Fitting an antibody to a limpet CARD protein

The surface this binder covers is built mostly from helices, with acidic and basic side chains scattered around a few hydrophobic ones. It belongs to a CARD domain-containing protein from the limpet Patella caerulea, and the binder is an antibody Fv. All structures here are computed, and every effect on binding is judged from those models rather than measured.

Target sequence: MQKQSSERIPDEHMAILQPHHDYMLDKIDPEPIVHSMFSKEIFSLDDKEQVLKADNRRNKMVIFLKLLYRSGSNAYPVFYEALENSGYVEMIKLFDDQDKQNRTSEPTFDLK

Starting binder: VH: QVQLQESGPGLVAPSQSLSITCTVSGFSLTRYRVNWVRQPPGKGLEWLGMIRFLGTTSYNSALKSRLSISKDNSKSQVFLKMNSLHTDDTARYYCARQRAFRIDYWGQGTTLTVSS VL: DIVLTQSPASLSASVGETVTITCRASGNINNLLAWYQQKQGKSPQLLVYSASTLADGVPSRFSGSGSGTQYSLKINSLQPEDFGSYYCQHQNSLSGTFGGGTKLEIK

Predicted structure:
């Protein structure tokens, strides 16, 4: 199964991910995550093998993020759940805080 | 503005099935998970289950055989079904929006009475 | 599955007192614990999440603390509007289990 070469991650999702690009490179082990991306059909078998073939964790994550950013509208939700299942609690907090910041036009009732 | 509103049958006989609809507004069901929670009269909160971004579910293990949660993203609706009702299922049923590791918005709840 | 044990089940206190409610988890929950207030006849409302982070708009007289398996909610200088029920919850991607609740009554 090949990924959709003409489809990229939605701007809304990229706006959550991009500010944390360097953090993800430094902190995440993509190996357990990439299996979930493949089983949920976000990554092709070739994509998974390309990630796993890289020499170290950081280089695997470089390839992983490159693939993630061009993997369509379900890429972010599947990635989010894979991170949760792998125990990346701080990453999830960063994403949720970023999404809140990005949605500054939403009404809030924080008086009192 | 974020709102969740439950709508259900009110009164159901034992052994029958419950269907409750949660209608949400102000957010997308593709971006937030929704939980179901019930509260028997005078008792505490009991978590029933959740539905995630892409429609996968988790359930309270004690109730799993009787529960089904589903959603329709285009209608902004989440559905709770519970089979084989007992009088012990009498409770107020809430739907609630999950944000990361907490519930940040609750519906008003709808009361189900299971009585012959 | 994680079980949360809240204590006390009920508590009487006067306006102006300081109270503490505890929540004990059956296993390490890594600070993934939230506290909710429920006033009579109303839906619950979030007070604290991640063990110690106050939700937006919650008065600073509320504070959460704890780690591992032991967690507490403290209410300094009780106000009339603080009476009601309080619940702890462990929420993750698989479940959202609640403690048994603590009813805080006016003395």
């Amino acid at each position: 199964m090949q990924k959709q070469s003409s489809e990229r991650i939605p701007d809304e999702h990229m706006a959550i991910l991009q500010p944390h690009h360097d953090y993800m490179l430094d902190k995440i082990d993509p190996e357990p995550i990439v299996h979930s991306m493949f089983s949920k059909e976000i990554f092709s078998l070739d994509d998974k093998e390309q990630v796993l073939k890289a020499d170290n964790r950081r280089n695997k994550m470089v390839i992983f993020l490159k693939l993630l950013y061009r993997s369509g509208s379900n890429a972010y939700p599947v990635f989010y759940e894979a991170l949760e299942n792998s125990g990346y609690v701080e990453m999830i907090k960063l994403f949720d805080d970023q999404d809140k910041q990005n949605r500054t036009s939403e009404p809030t009732f924080d008086l009192k | 503005q974020v709102q969740l509103q439950e709508s259900g049958p009110g009164l159901v006989a034992p052994s029958q099935s419950l269907s409750i609809t949660c209608t949400v507004s102000g957010f997308s069901l593709t971006r937030y998970r929704v939980n179901w929670v019930r509260q028997p009269p005078g008792k505490g909160l009991e978590w029933l289950g959740m539905i995630r971004f892409l429609g996968t579910t988790s359930y309270n293990s004690a109730l799993k055989s009787r529960l089904s949660i589903s959603k329709d993203n285009s209608k902004s609706q989440v559905f709770l079904k519970m089979n084989s009702l007992h009088t012990d299922d009498t409770a107020r049923y809430y739907c609630a929006r999950q944000r990361a590791f907490r519930i940040d918005y609750w519906g008003q709840g709808t009361t189900l009475t299971v009585s012959s | 599955d994680i079980v949360l044990t809240q204590s006390p089940a009920s508590l009487s206190a006067s306006v102006g007192e300081t109270v503490t409610i505890t929540c004990r988890a059956s296993g390490n929950i890594n600070n993934l614990l939230a506290w909710y207030q429920q006033k009579q006849g109303k839906s619950p409302q979030l007070l604290v999440y991640s063990a110690s982070t106050l939700a937006d708009g919650v008065p600073s007289r509320f504070s959460g603390s704890g780690s591992g398996t032991q967690y507490s909610l403290k209410i300094n200088s009780l106000q009339p509007e603080d009476f009601g029920s309080y619940y702890c919850q462990h929420q993750n991607s698989l479940s959202g289990t609640f403690g048994g609740g603590t009813k805080l009554e006016i003395k």

The prefixes H: and L: mark the binder's heavy and light chains, numbered sequentially along each; residues without a prefix are the target's. At the outset, H:Arg31 forms salt bridges with Glu12 and Asp99, H:Phe53 lies against Pro77, Tyr80 and Glu81, and H:Phe101 covers Val89 and Ile92. Each design is built on the current lead, initially this starting binder, and compared with it.

Should we consider H:R52L a downgrade? Yes, a large one in predicted binding. H:Arg52, in CDR-H2, rests against Glu81, and with leucine there the binder finds no reliable placement. Leucine is shorter and uncharged, so the likely loss is a long, positive side chain suited to an acidic neighbourhood.

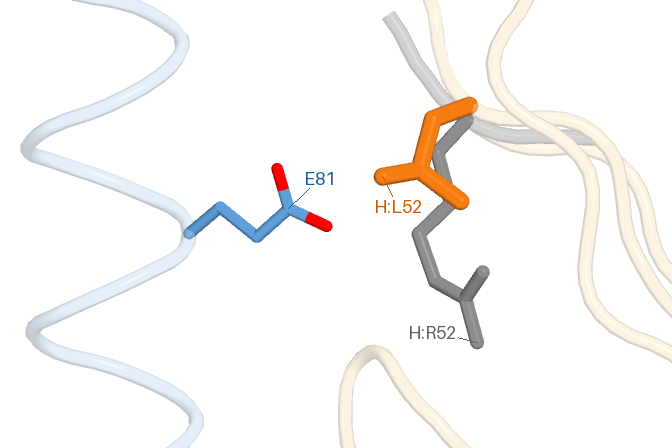
H:R52L beside Glu81, with the old side chain gray, the new one orange and the target's residues blue. In every panel, a dashed line is a polar contact in that particular model; some don't hold up in repeat predictions, and the text doesn't count them.

Does L:N92Y raise, lower or preserve binding? It raises it, the model predicts. Neither asparagine nor tyrosine makes a lasting target contact at this CDR-L3 position, but the binder shifts. H:Arg52 gains a salt bridge to Glu84 and a hydrogen bond to Asn85, and H:Leu54 meets Val78, while L:Ser93 lets go of Glu84 and Asn85. The benefit therefore seems indirect. This design becomes the current lead.

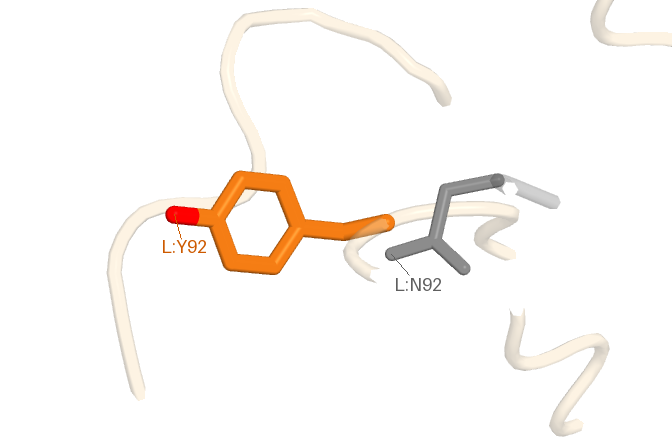
L:N92Y, with the old binder laid onto the new pose and no target residue near enough to draw.

After H:R31E/H:R52H/H:L54F, does the binder hold the target more or less avidly? Much less avidly, by prediction, and no dependable pose emerges. Glutamate puts a negative charge where H:Arg31 paired with Glu12 and Asp99. Histidine is a short, mostly neutral substitute for the arginine bridging to Glu84, and phenylalanine adds bulk where H:Leu54 fitted against Pro77, Val78 and Glu81. Any of these could be responsible.

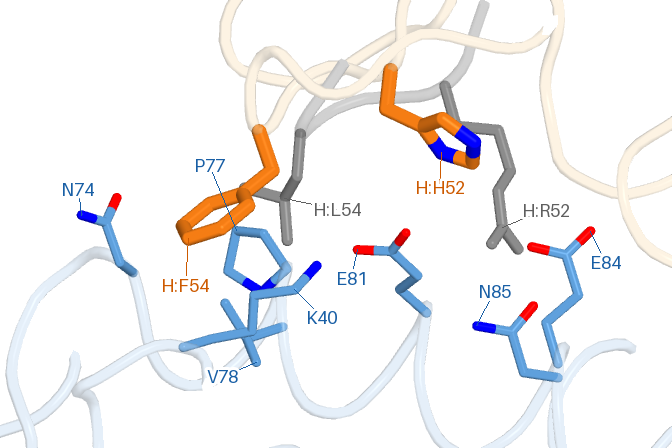
H:L54F and H:R52H, with target residues including Pro77, Val78, Glu81, Glu84 and Asn85.

How does H:Y32V/H:F53W/L:L94F look for binding? Very poor; predicted binding deteriorates sharply, and the model cannot settle on a complex. Previously H:Tyr32 grazed Arg103, H:Phe53 sat on Pro77, Tyr80 and Glu81, and L:Leu94 leaned on Glu84. The two larger rings may crowd the helical surface, though we cannot separate their effects from that of the valine.

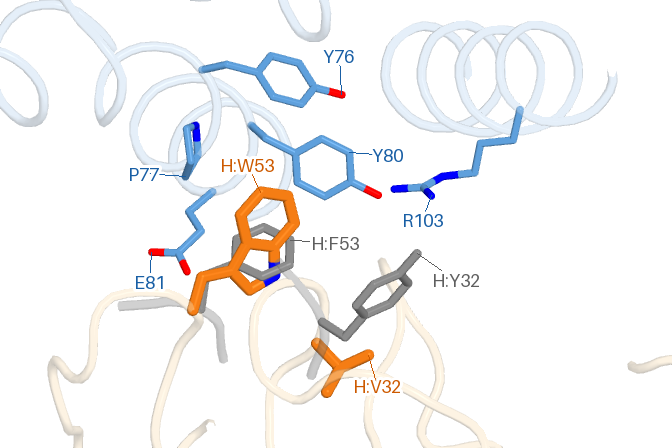
H:F53W and H:Y32V, with Tyr76, Pro77, Tyr80, Glu81 and Arg103.

Is H:R33M/H:R102Y/L:N30Q a step down from the current lead? No, it is a predicted upgrade. Two salt bridges disappear: H:Met33 only brushes Tyr80 and Glu84, where arginine paired with Glu84, and H:Tyr102 in CDR-H3 trades an ion pair with Asp96 for hydrogen bonds to Asp96 and Lys100. L:Gln30 newly comes within light reach of Val89 and Lys93. Removing positive charge near Lys100 may help, but no edit can claim the gain alone. All three are carried forward.

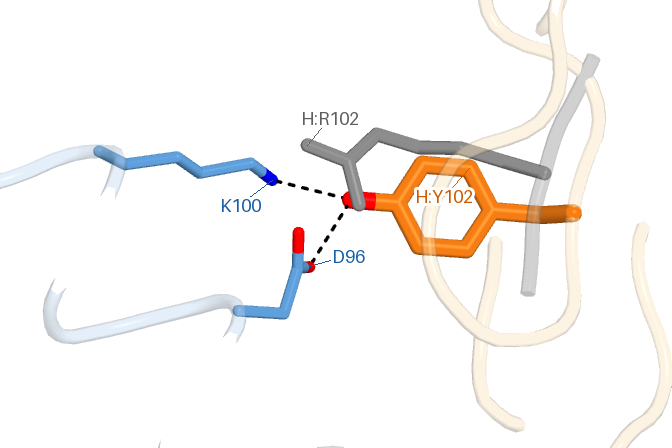
H:R102Y beside Asp96 and Lys100.

Will H:R99Q/H:A100K strengthen binding, weaken it or leave it intact? It is expected to weaken it greatly, leaving no convincing pose. In CDR-H3, H:Arg99 bridged to Asp96 and Asp99 while lying along Lys100, and H:Ala100 sat directly on Asp96. Glutamine gives up the charge, and lysine, although attracted to aspartate, may be too long for the alanine's space.

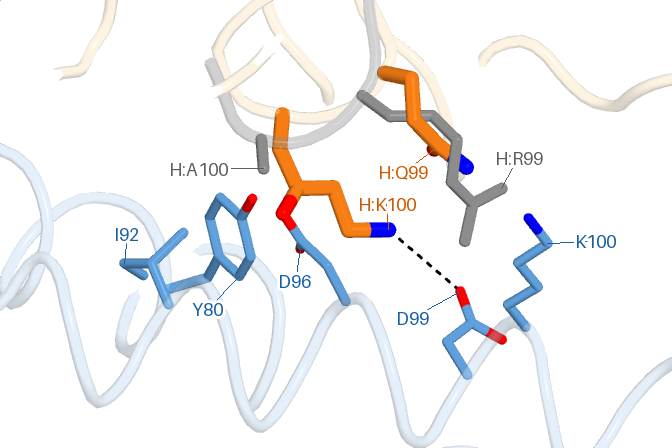
H:A100K and H:R99Q, with Tyr80, Ile92, Asp96, Asp99 and Lys100.

With L:S50V, is the grip tighter or looser? Far looser, the prediction says. This CDR-L2 serine only skims Lys93, whereas valine presses against it. The contacts do not explain so large a loss, although a branched, hydrophobic group may be an awkward neighbour for a charged lysine. Closer contact is not automatically helpful.

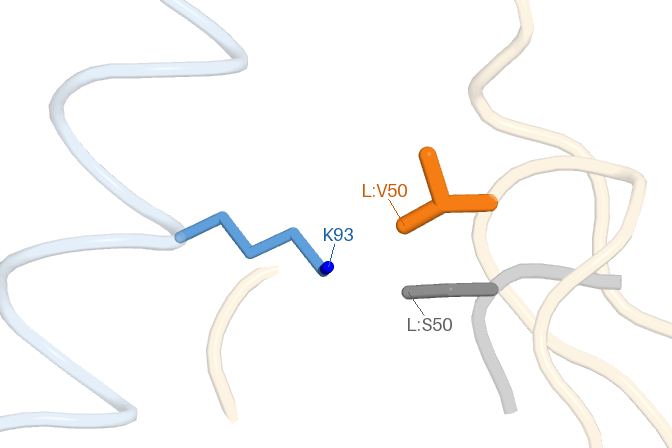
L:S50V beside Lys93.

What are the prospects for H:R52K/H:T56M/H:R99Q? Poor; computed binding falls steeply, with no trustworthy placement. H:Arg52 engaged Glu81, Glu84 and Asn85, and lysine keeps its charge but lacks its broad hydrogen-bonding group. Methionine cannot reproduce the hydrogen bond from H:Thr56 to Glu81, and glutamine again forfeits the salt bridges to Asp96 and Asp99. With so much removed together, we cannot say whether lysine alone would serve.

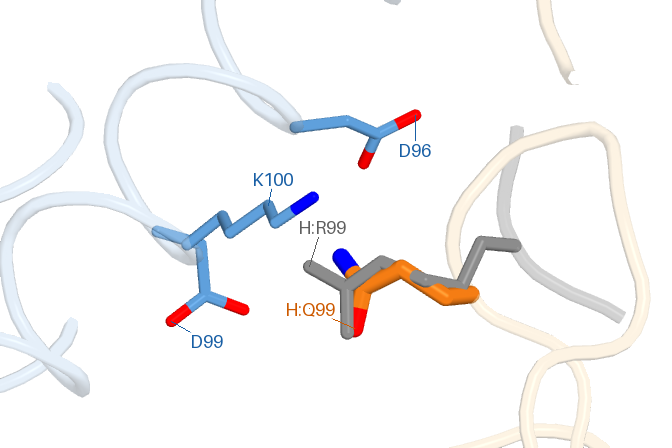
H:R99Q beside Asp96, Asp99 and Lys100.

Does L:L94T count as a downgrade? No, in the model it is essentially a lateral move. The CDR-L3 leucine by now has only a glancing contact with Asn85, and threonine makes no consistent one. There seems to be little to lose here, and the current lead keeps its leucine.

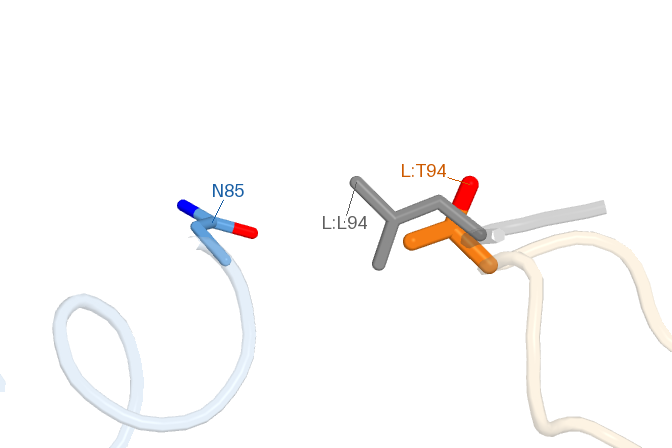
L:L94T beside Asn85.

Is binding raised, lowered or preserved by H:Y102F? Preserved, as far as the prediction goes. Without the hydroxyl, the hydrogen bonds to Asp96 and Lys100 vanish, and the ring just skirts Asp96. Elsewhere L:Asp56 pairs with Lys100 and L:Tyr92 meets Val89, while the links from H:Arg99 to Asp99 and L:Tyr49 to Lys100 lapse. The hydroxyl appears dispensable, perhaps because these changes balance. Tyrosine stays.

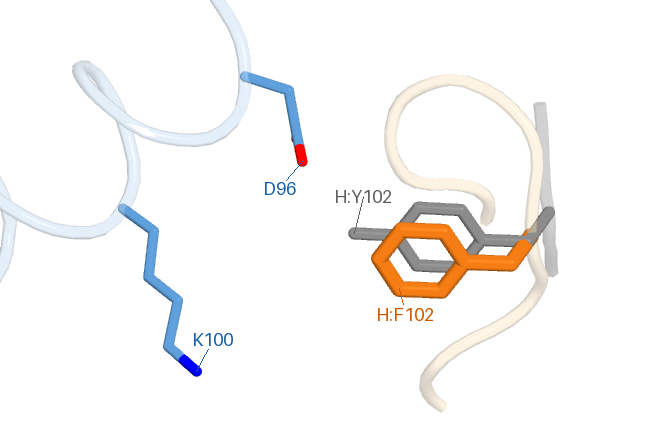
H:Y102F beside Asp96 and Lys100.

After H:Y32G, is binding more or less avid? Less avid, the model suggests. The CDR-H1 tyrosine touches Asp99 and Arg103 only lightly, and glycine loses both. H:Met33, H:Ala100 and H:Phe101 pick up contacts, but H:Arg99 no longer lies against Lys100. The ring may support the neighbouring loops, a job that flexible glycine would do badly.

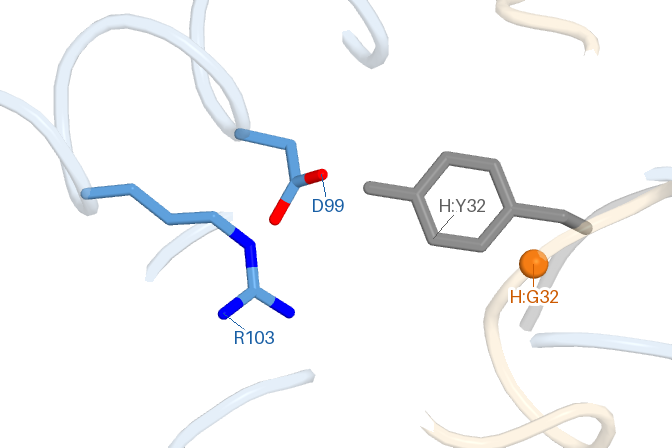
H:Y32G beside Asp99 and Arg103.

How does H:R31F/H:F53Y/H:Y102P fare? Poorly; predicted binding declines, and the binder lands in a different pose. H:Phe31 lies on Leu67 and Arg70, in place of the arginine's salt bridges to Glu12 and Asp99. H:Tyr53 leaves the Pro77 and Tyr80 patch to hydrogen-bond with Asp46, Asp47 and Gln50, and H:Pro102 has no steady partner. Those new bonds belong to another, less favorable arrangement, so they are no evidence of improvement at the original site.

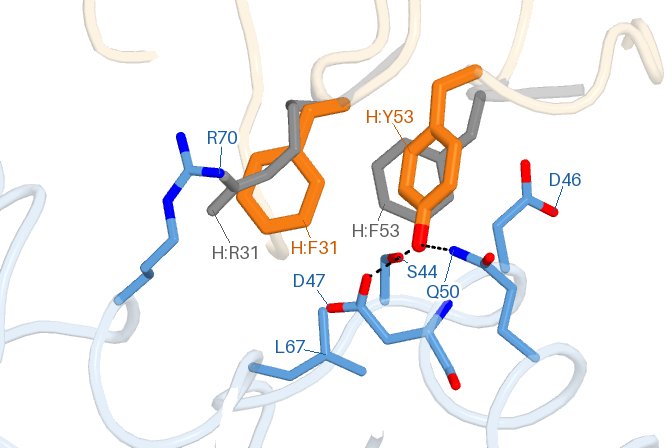
H:F53Y and H:R31F, with the old binder laid onto the new pose and target residues including Asp46, Asp47, Gln50, Leu67 and Arg70.

Should L:S93G be called a downgrade? No, the model makes it an upgrade. The serine has no persistent target contact, whereas glycine hydrogen-bonds to Glu84 through its backbone. Next door, L:Tyr92 now bonds to the backbone of Glu84 and rests on Val89, and H:Phe101 also reaches Glu84. Removing the side chain plausibly lets CDR-L3 settle closer. This design is the new current lead.

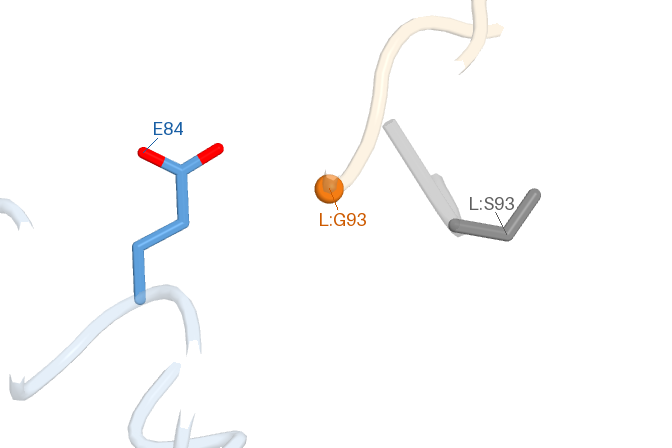
L:S93G beside Glu84, with the old binder laid onto the new pose.

Does H:R31Q improve, reduce or maintain binding? It reduces it, by prediction. Glutamine keeps a hydrogen bond to Glu12 but loses the salt bridges to Glu12 and Asp99. It also removes a positive charge near Arg103, yet that relief apparently counts for less than pairing with the two acids.

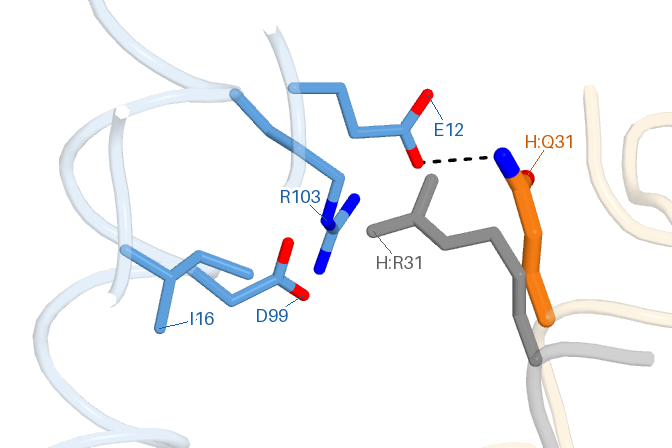
H:R31Q, with Glu12, Ile16, Asp99 and Arg103.

Does H:I103L/L:Q91L leave the binder more or less tightly bound? More tightly, the model indicates. Neither position, in CDR-H3 and CDR-L3 respectively, makes steady contact with the target before or after. The one new contact is H:Met33 against Tyr80. The leucines may adjust the packing behind the binding loops, but the contacts offer little explanation and neither edit is tested alone. Both join the current lead.

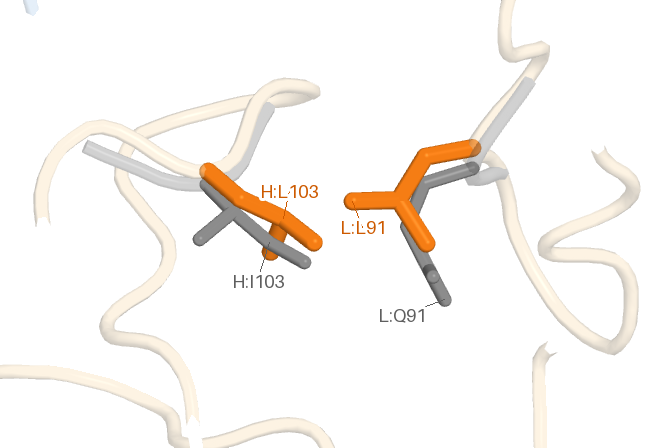
H:I103L and L:Q91L, with no target residue near enough to draw.

How does H:L54S/H:A100K look for binding? Very poor; the predicted loss is large, and the pose becomes uncertain. Serine gives up the hydrophobic bulk that H:Leu54 laid on Asn74 and Pro77, and lysine again replaces the small alanine against Asp96. Both designs with this lysine fare badly, which suggests crowding, but each carries another edit that could be to blame.

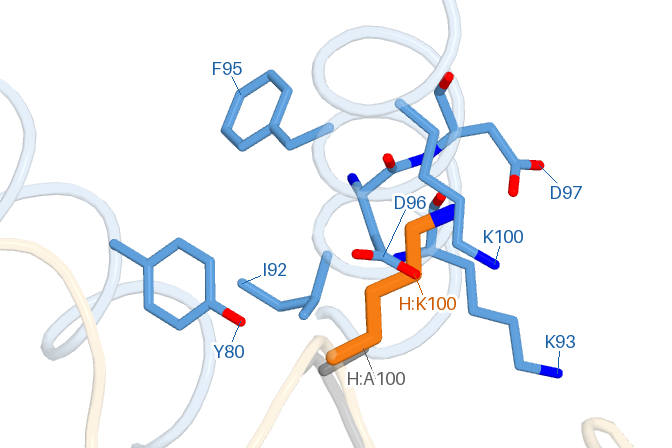
H:A100K, with the variant laid onto the earlier design's pose and target residues including Tyr80, Ile92, Asp96 and Lys100.

The best design overall carries H:R33M/H:R102Y/H:I103L/L:N30Q/L:Q91L/L:N92Y/L:S93G. Its interface is modelled with confidence, and its predicted binding is far better than that of the starting binder.

Final binder: VH: QVQLQESGPGLVAPSQSLSITCTVSGFSLTRYMVNWVRQPPGKGLEWLGMIRFLGTTSYNSALKSRLSISKDNSKSQVFLKMNSLHTDDTARYYCARQRAFYLDYWGQGTTLTVSS VL: DIVLTQSPASLSASVGETVTITCRASGNIQNLLAWYQQKQGKSPQLLVYSASTLADGVPSRFSGSGSGTQYSLKINSLQPEDFGSYYCQHLYGLSGTFGGGTKLEIK

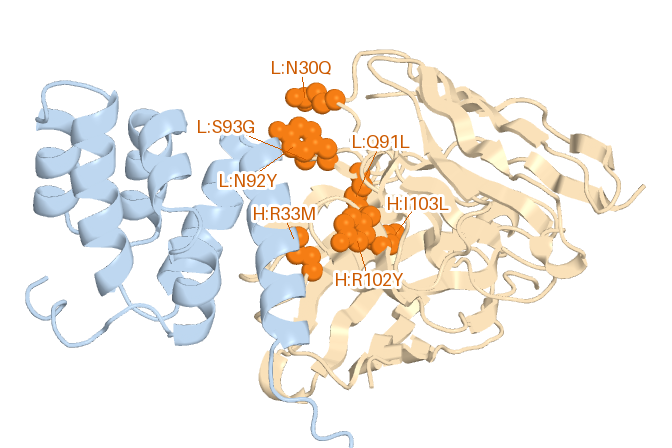
The whole final complex, with the target pale blue, the binder pale orange and the side chains that differ from the start as orange spheres.

What, then, does this target want? The predictions favor arginines facing its acids: H:Arg31 at Glu12, H:Arg52 at Glu81 and Glu84, and H:Arg99 at Asp96 and Asp99. Single edits support the first two, while the third is only ever changed in company. Not every salt bridge is needed, since the best design has uncharged H:Met33 on Tyr80 and H:Tyr102 by Asp96 and Lys100, where phenylalanine does about as well.

Among these charges, the favored models place hydrophobic side chains on the exposed helices: H:Phe53 on Pro77 and Tyr80, H:Leu54 on Asn74 and Pro77, and H:Phe101, L:Leu32 and L:Tyr92 around Val89. They also favor a ring at H:Tyr32 and a bare backbone at L:Gly93, close to Glu84. The predictions argue against neutralizing H:Arg31 or H:Arg52, reducing H:Tyr32 to glycine or putting valine in place of L:Ser50 beside Lys93, and, less certainly, against enlarging H:Phe53, H:Leu54 or H:Ala100.